Mutational steps in a minibinder against DNA-binding protein HB1

The site on DNA-binding protein HB1 posed a mixed chemical problem. It spanned helices, strands and loops, and its nonpolar side chains lay among arginines, lysines and backbone groups that a partner could cover only by displacing water.

Target sequence: MAYNKSDLVSKIAQKSNLTKAQAEAAVNAFQDVFVEAMKSGEGLKLTGLFSAERVKRAARTGRNPRTGEQIDIPASYGVRISAGSLLKKAVTE

Starting minibinder, 85 residues: SNKYEFLIIDLEEALEEYGDKMPEEIRNKIRELIKAAEDEDDDRVMETMAELLLMLIVAFGVDEVQMYFDGDGGTKAAIAAAVNH

Here is the predicted structure of the unmutated complex.
Amino acid sequence: MAYNKSDLVSKIAQKSNLTKAQAEAAVNAFQDVFVEAMKSGEGLKLTGLFSAERVKRAARTGRNPRTGEQIDIPASYGVRISAGSLLKKAVTE
Amino acid sequence: SNKYEFLIIDLEEALEEYGDKMPEEIRNKIRELIKAAEDEDDDRVMETMAELLLMLIVAFGVDEVQMYFDGDGGTKAAIAAAVNH
Repeated sequence: MAYNKSDLVSKIAQKSNLTKAQAEAAVNAFQDVFVEAMKSGEGLKLTGLFSAERVKRAARTGRNPRTGEQIDIPASYGVRISAGSLLKKAVTE
Repeated sequence: SNKYEFLIIDLEEALEEYGDKMPEEIRNKIRELIKAAEDEDDDRVMETMAELLLMLIVAFGVDEVQMYFDGDGGTKAAIAAAVNH
């Protein structure tokens, strides 16, 4: 079963000698900073674990899914996650 | 209309077509992403999408995965590629 937020907070507190309240504050701050970094285009790189970046898809022509007619699709954003070496080792060995 | 309408459609289709090939935790994360998109909660959509992508990497051993907020058929395809890796 995957760790939920409460599990993560408890594990971080245990490993870091922080109180549960301090660990929860740190986890909440990490979430806020992660979102800010993605929104700014800076992204996040946790060397060895993963990198996260905002990606951009160029404006293009496509088809309206309801009518099949050709339409112009504006540029849009997305998220890319790439595994680092520690994560790859953890999930394959 | 909802600005994430096509993303929601893609995610619902991915659950229908590939739900039996993914762990329950991933199905739940997809449902969480749908909820965030229905609420038009941009920050929650961003965060939940990133979590889902990382879960796909861990569950299926792919090196890299990406999704776009406009949903333009690419979200279901990304899930399919990961599941079939």

All structures and changes in binding described here were predicted by computation, not measured. At each step a script made one mutation in the binder, and the variant was compared with the baseline, the best design up to that point.

Mutating leucine 53 to glutamine, in helix 3, made predicted binding far weaker. The leucine had rested against the target's Val79 and Ile81, whereas the variant could not be placed reliably on the target. A polar amide was probably a poor partner for these aliphatic side chains, which offer it no hydrogen bonds.

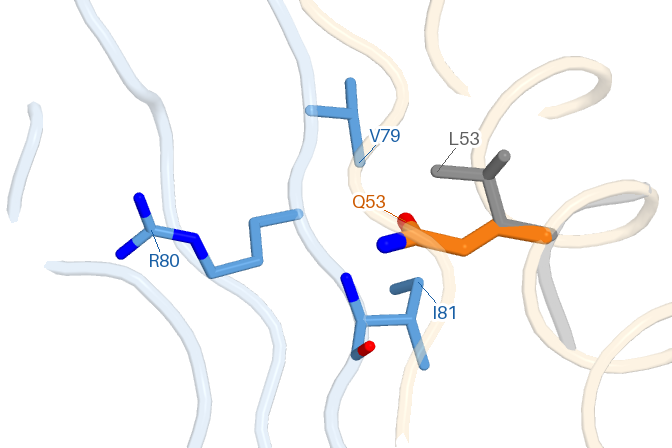
Leucine 53 (gray, the old side chain) to glutamine (orange, the new one), overlaid on the baseline pose, with target Val79, Arg80 and Ile81 in blue. These views use one predicted model apiece and draw its polar contacts as dashes; the text follows the consensus of the predictions, so the two can differ.

Aspartate 72 to phenylalanine, in the loop after the binder's strand, was expected to enhance affinity and became the baseline. Asp72 had formed a salt bridge with target Arg60 and touched Ile73. Phe72 lay against the target's Ile71 and Ile73, with backbone hydrogen bonds to Arg57 and Arg60. Covering the isoleucines while still engaging the arginines apparently outweighed the lost charge pair.

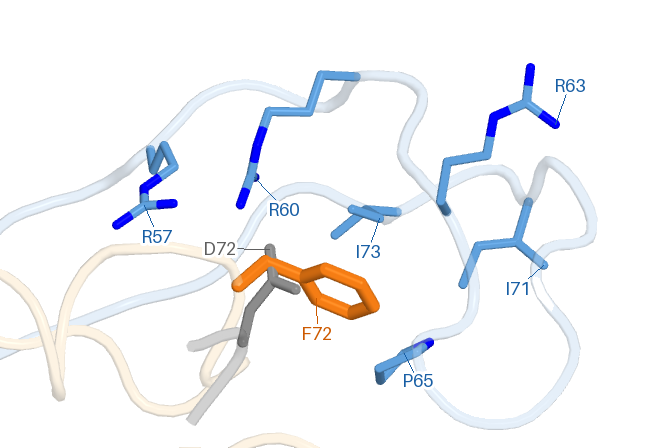
Aspartate 72 to phenylalanine, with target Arg57, Arg60, Ile71 and Ile73.

The next step, leucine 54 to arginine in helix 3, gave a far poorer predicted binder. Leu54 had only grazed target Ile81 and Leu87, yet no dependable complex emerged with arginine. The likely difficulty was accommodating a long, charged side chain in nonpolar surroundings.

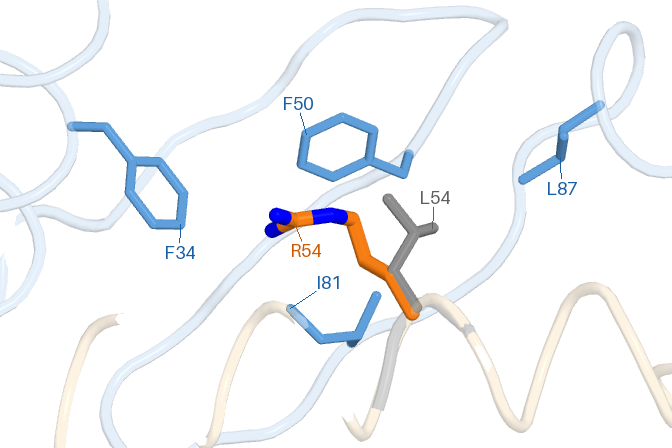
Leucine 54 to arginine, overlaid on the baseline pose, with target Phe34, Phe50, Ile81 and Leu87.

Methionine 67 to arginine, in the binder's strand, was predicted to be strongly deleterious. Met67 had shared a backbone hydrogen bond with target Val79, and the variant's binding geometry was uncertain. That contact did not explain the result, since arginine has the same backbone groups, though a charge near the valine may have been unfavorable.

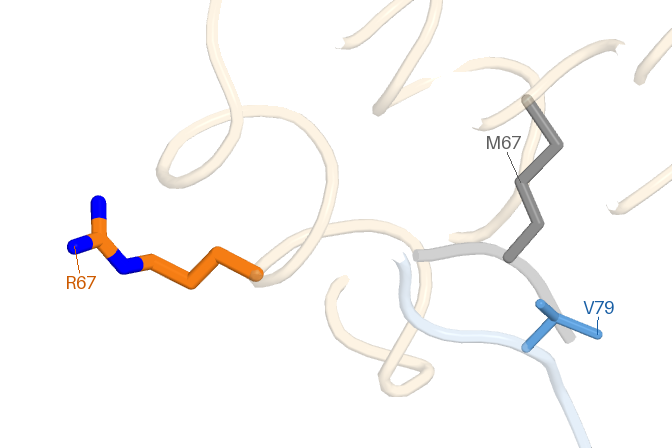
Methionine 67 to arginine, overlaid on the baseline pose, with target Val79.

In helix 1, phenylalanine 6 to tyrosine left predicted binding about the same and was not kept. Phe6 had contacted target Asn64, Pro65 and Ile71. Tyr6 stayed against Pro65 and hydrogen-bonded to Asn64 but no longer met Ile71, while the binder's Ile9 also reached the proline. The gains and losses seemed to cancel.

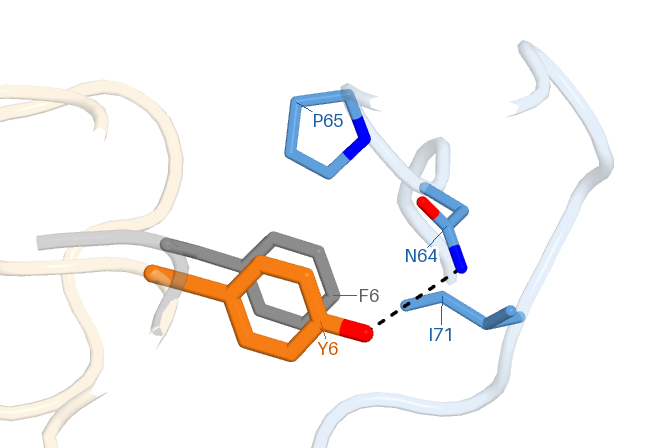
Phenylalanine 6 to tyrosine, with target Asn64, Pro65 and Ile71.

Phenylalanine 72 to glycine was inferior by the score, so Phe72 stayed. Glycine gave up the packing against target Ile71 and Ile73, and the backbone hydrogen bonds to Arg57 and Arg60 faded to marginal contact. This suggested that the ring both covered nonpolar surface and steadied the binder's loop.

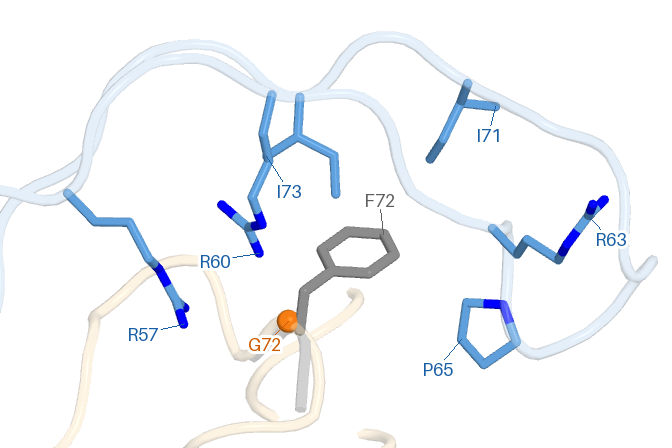
Phenylalanine 72 to glycine, with target Arg57, Arg60, Ile71 and Ile73.

Changing isoleucine 57 to lysine, in helix 3, was expected to reduce affinity sharply. Ile57 had sat against Ile81 and Ser82 on the target's strand, and the lysine variant had no well-defined bound arrangement. Partly burying an ammonium group there would probably have been costly.

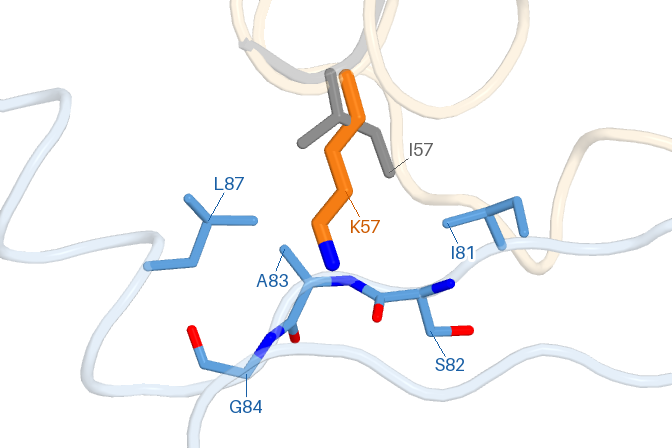
Isoleucine 57 to lysine, overlaid on the baseline pose, with target Ile81, Ser82 and Leu87.

Methionine 46 to leucine, earlier in the same helix, produced a better predicted binder and was carried forward. Met46 had touched target Met38, while Leu46 reached both Met38 and Val35. The binder's Glu47 lost its hydrogen bond to target Gln31, but the branched, less flexible leucine may have fitted the target's helix well enough to more than compensate.

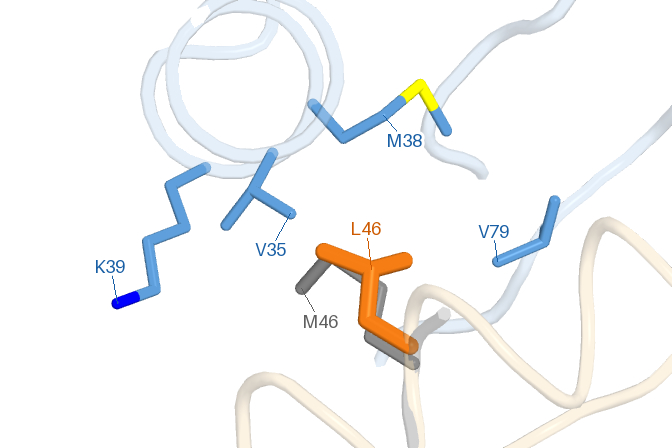
Methionine 46 to leucine, with target Val35, Met38, Lys39 and Val79.

Glycine 74 to aspartate, in helix 4, was predicted to be neutral, and the baseline stood. Where glycine had scarcely reached target Arg57, aspartate lay against it and formed salt bridges with both Arg57 and Arg60. Such pairs often repay little more than the cost of shedding water, which could explain the lack of benefit.

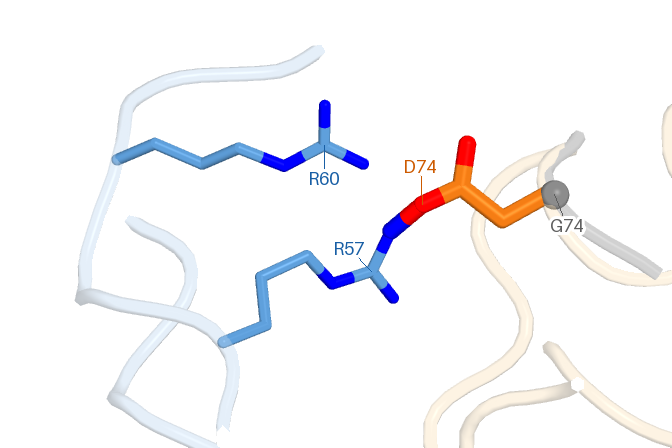
Glycine 74 to aspartate, with target Arg57 and Arg60.

Tyrosine 68 to phenylalanine, in the strand, was about level by the score and was not retained. Both rings lay across target Val55, Lys56, Arg57 and Gly78, so the hydroxyl appeared to contribute little.

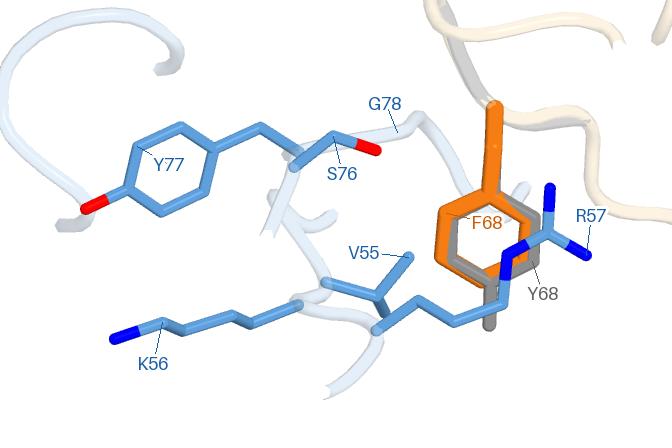
Tyrosine 68 to phenylalanine, with target Val55, Lys56, Arg57 and Gly78.

With glutamine 66 to threonine, also in the strand, predicted binding hardly changed, and glutamine remained. Threonine preserved both the packing and the hydrogen bond with target Arg80, although the binder's Ile57 lost contact with target Ser82. A shorter polar side chain seemed able to do the same job.

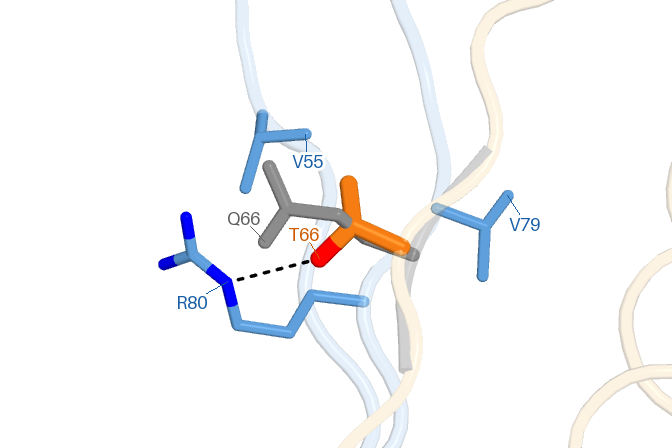
Glutamine 66 to threonine, with target Val55, Val79 and Arg80.

Phenylalanine 69 to histidine, just past the strand, led to much weaker predicted binding. Histidine kept the backbone hydrogen bond and packing with target Tyr77 but lost the phenylalanine's contacts with Gly78 and Val79. New hydrogen bonds from binder Glu47 to target Gln31 and from binder Asp70 to target Ser76 did not make up the difference. The smaller, more polar ring probably covered this patch inadequately.

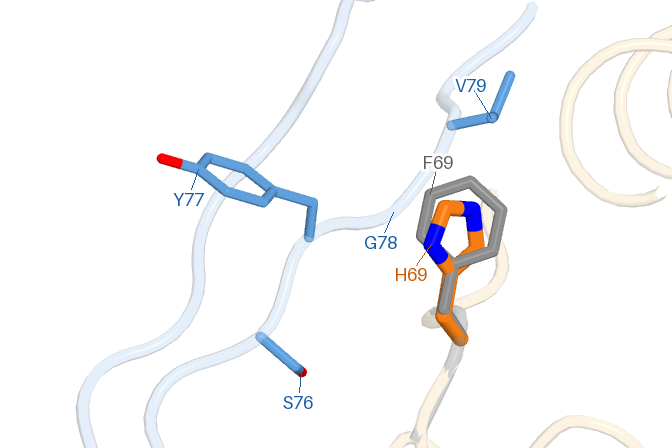
Phenylalanine 69 to histidine, with target Ser76, Tyr77, Gly78 and Val79.

Tyrosine 68 to isoleucine was far inferior by the score. The tyrosine had spanned target Val55, Lys56, Arg57 and Gly78, and no trustworthy placement was found for the variant. Since phenylalanine had been tolerated, the position seemed to need a flat aromatic ring, with hydrophobicity alone insufficient.

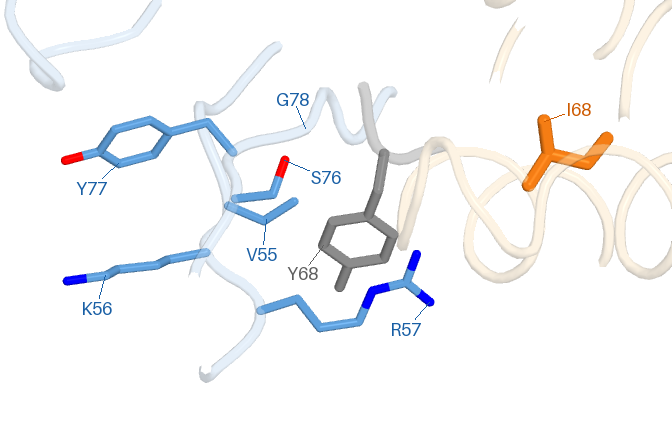
Tyrosine 68 to isoleucine, overlaid on the baseline pose, with target Val55, Lys56, Arg57 and Gly78.

Isoleucine 57 to phenylalanine was predicted to be severely deleterious. The variant's position was too uncertain to show what replaced the contacts with target Ile81 and Ser82. Together with the lysine result, this suggested a space sensitive to shape as well as polarity, where a rigid ring could not fit.

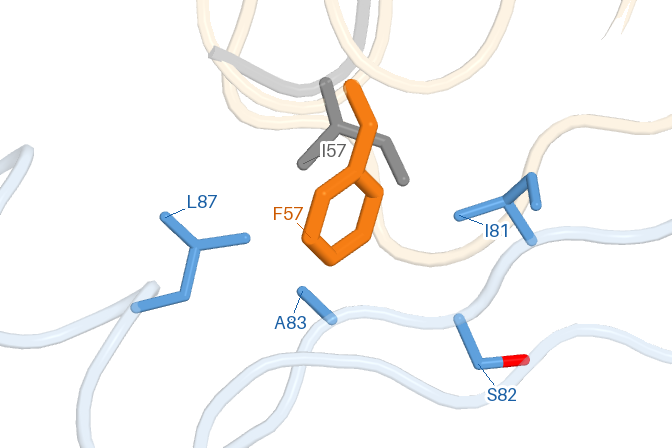
Isoleucine 57 to phenylalanine, overlaid on the baseline pose, with target Ile81, Ser82, Ala83 and Leu87.

Leucine 53 to glutamine, now on the baseline carrying Leu46 and Phe72, again gave a much poorer predicted binder. The leucine had still been seated on target Val79 and Ile81, and glutamine again yielded no reliable complex. The gains elsewhere apparently could not offset a polar group here.

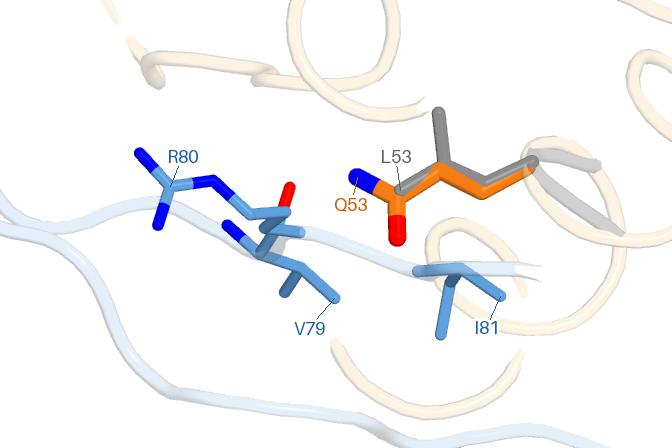
Leucine 53 to glutamine, overlaid on the baseline pose, with target Val79, Arg80 and Ile81.

Glutamate 47 to valine, in helix 3, made predicted binding stronger and entered the baseline. Glu47 had rested on target Val35, no longer hydrogen-bonded to Gln31, and Val47 contacted Gln31 instead. That exchange alone did not explain the gain, but removing a carboxylate from beside a nonpolar patch may have helped.

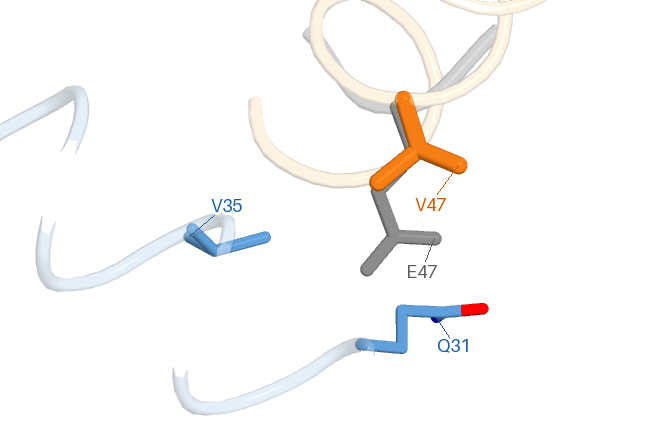
Glutamate 47 to valine, with target Gln31 and Val35.

Leucine 54 to tyrosine was expected to reduce affinity and was set aside. In this baseline Leu54 had nestled against target Phe50 and Ile81, whereas tyrosine met Leu87, and the binder's Glu64 lost its packing with target Arg80. The larger ring probably could not occupy the leucine's place, although the predicted penalty was milder than for arginine.

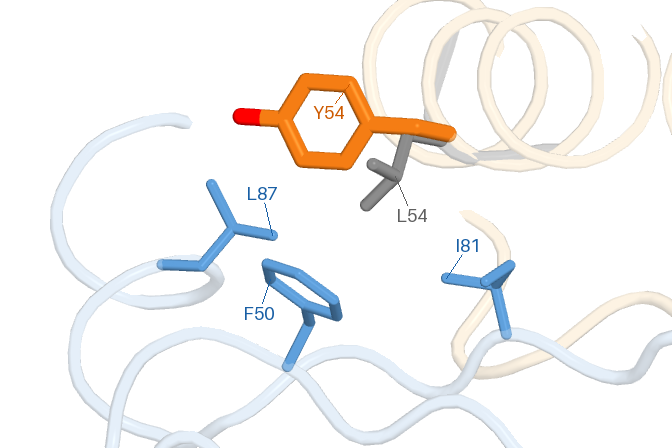
Leucine 54 to tyrosine, with target Phe50, Ile81 and Leu87.

Glutamate 64 to aspartate, in the strand, was predicted to be neutral and was not adopted. Glu64 had touched target Arg80 and Ser82 and hydrogen-bonded to the serine. Asp64 still touched Ser82 but traded that bond for a salt bridge with Arg80. Binder Gln66 lost its hydrogen bond to the same arginine, and binder Phe72 lost contact with target Pro65, plausibly offsetting the new pair.

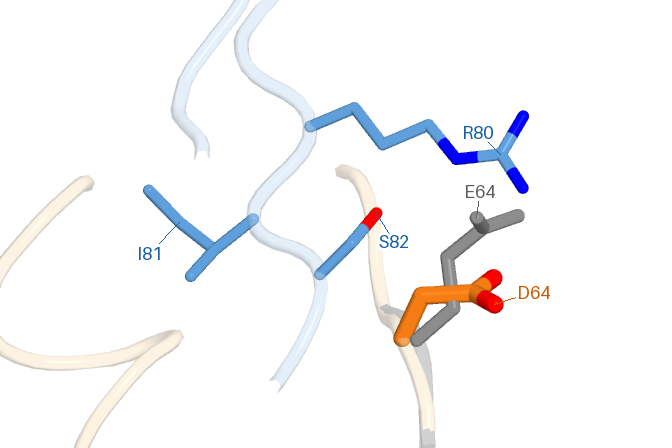
Glutamate 64 to aspartate, with target Arg80, Ile81 and Ser82.

The best design overall combined methionine 46 to leucine, glutamate 47 to valine and aspartate 72 to phenylalanine. It was a far better predicted binder than the start, and its interface was modelled with confidence.

Final sequence: SNKYEFLIIDLEEALEEYGDKMPEEIRNKIRELIKAAEDEDDDRVLVTMAELLLMLIVAFGVDEVQMYFDGFGGTKAAIAAAVNH

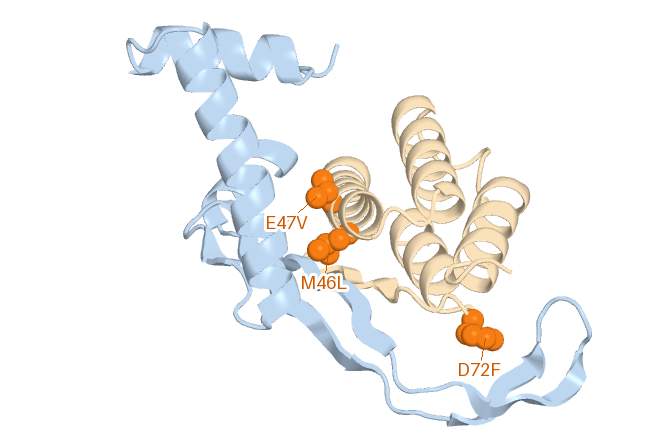
The whole final complex, with the target pale blue, the binder pale orange and the binder's changed side chains, Leu46, Val47 and Phe72, as orange spheres.

The predictions favored a binder that laid a largely aliphatic face of helix 3 against the target. Binder Leu53, Leu54 and Ile57 converged on target Ile81, with the leucines also reaching Val79 and Phe50, while binder Leu46 and Val47 covered target Gln31, Val35 and Met38. Alongside, the backbones of binder Asp63, Val65, Met67 and Phe69 paired with those of target Ala83, Ile81, Val79 and Tyr77. The preferred side chains in and beyond that strand were an aromatic ring at 68, phenylalanine at 69 to reach target Val79, and phenylalanine at 72 over target Ile71 and Ile73.

The predictions disfavored polar or charged replacements at binder positions 53, 54, 57, 67 and 69, bulky rings at 54 and 57, and loss of the ring at 68 or 72. Conservative mutations at 6, 64 and 66 were tolerated. Despite the target's many arginines, added salt bridges from 64 or 74 brought no predicted gain, and well-fitted nonpolar contact appeared to matter more.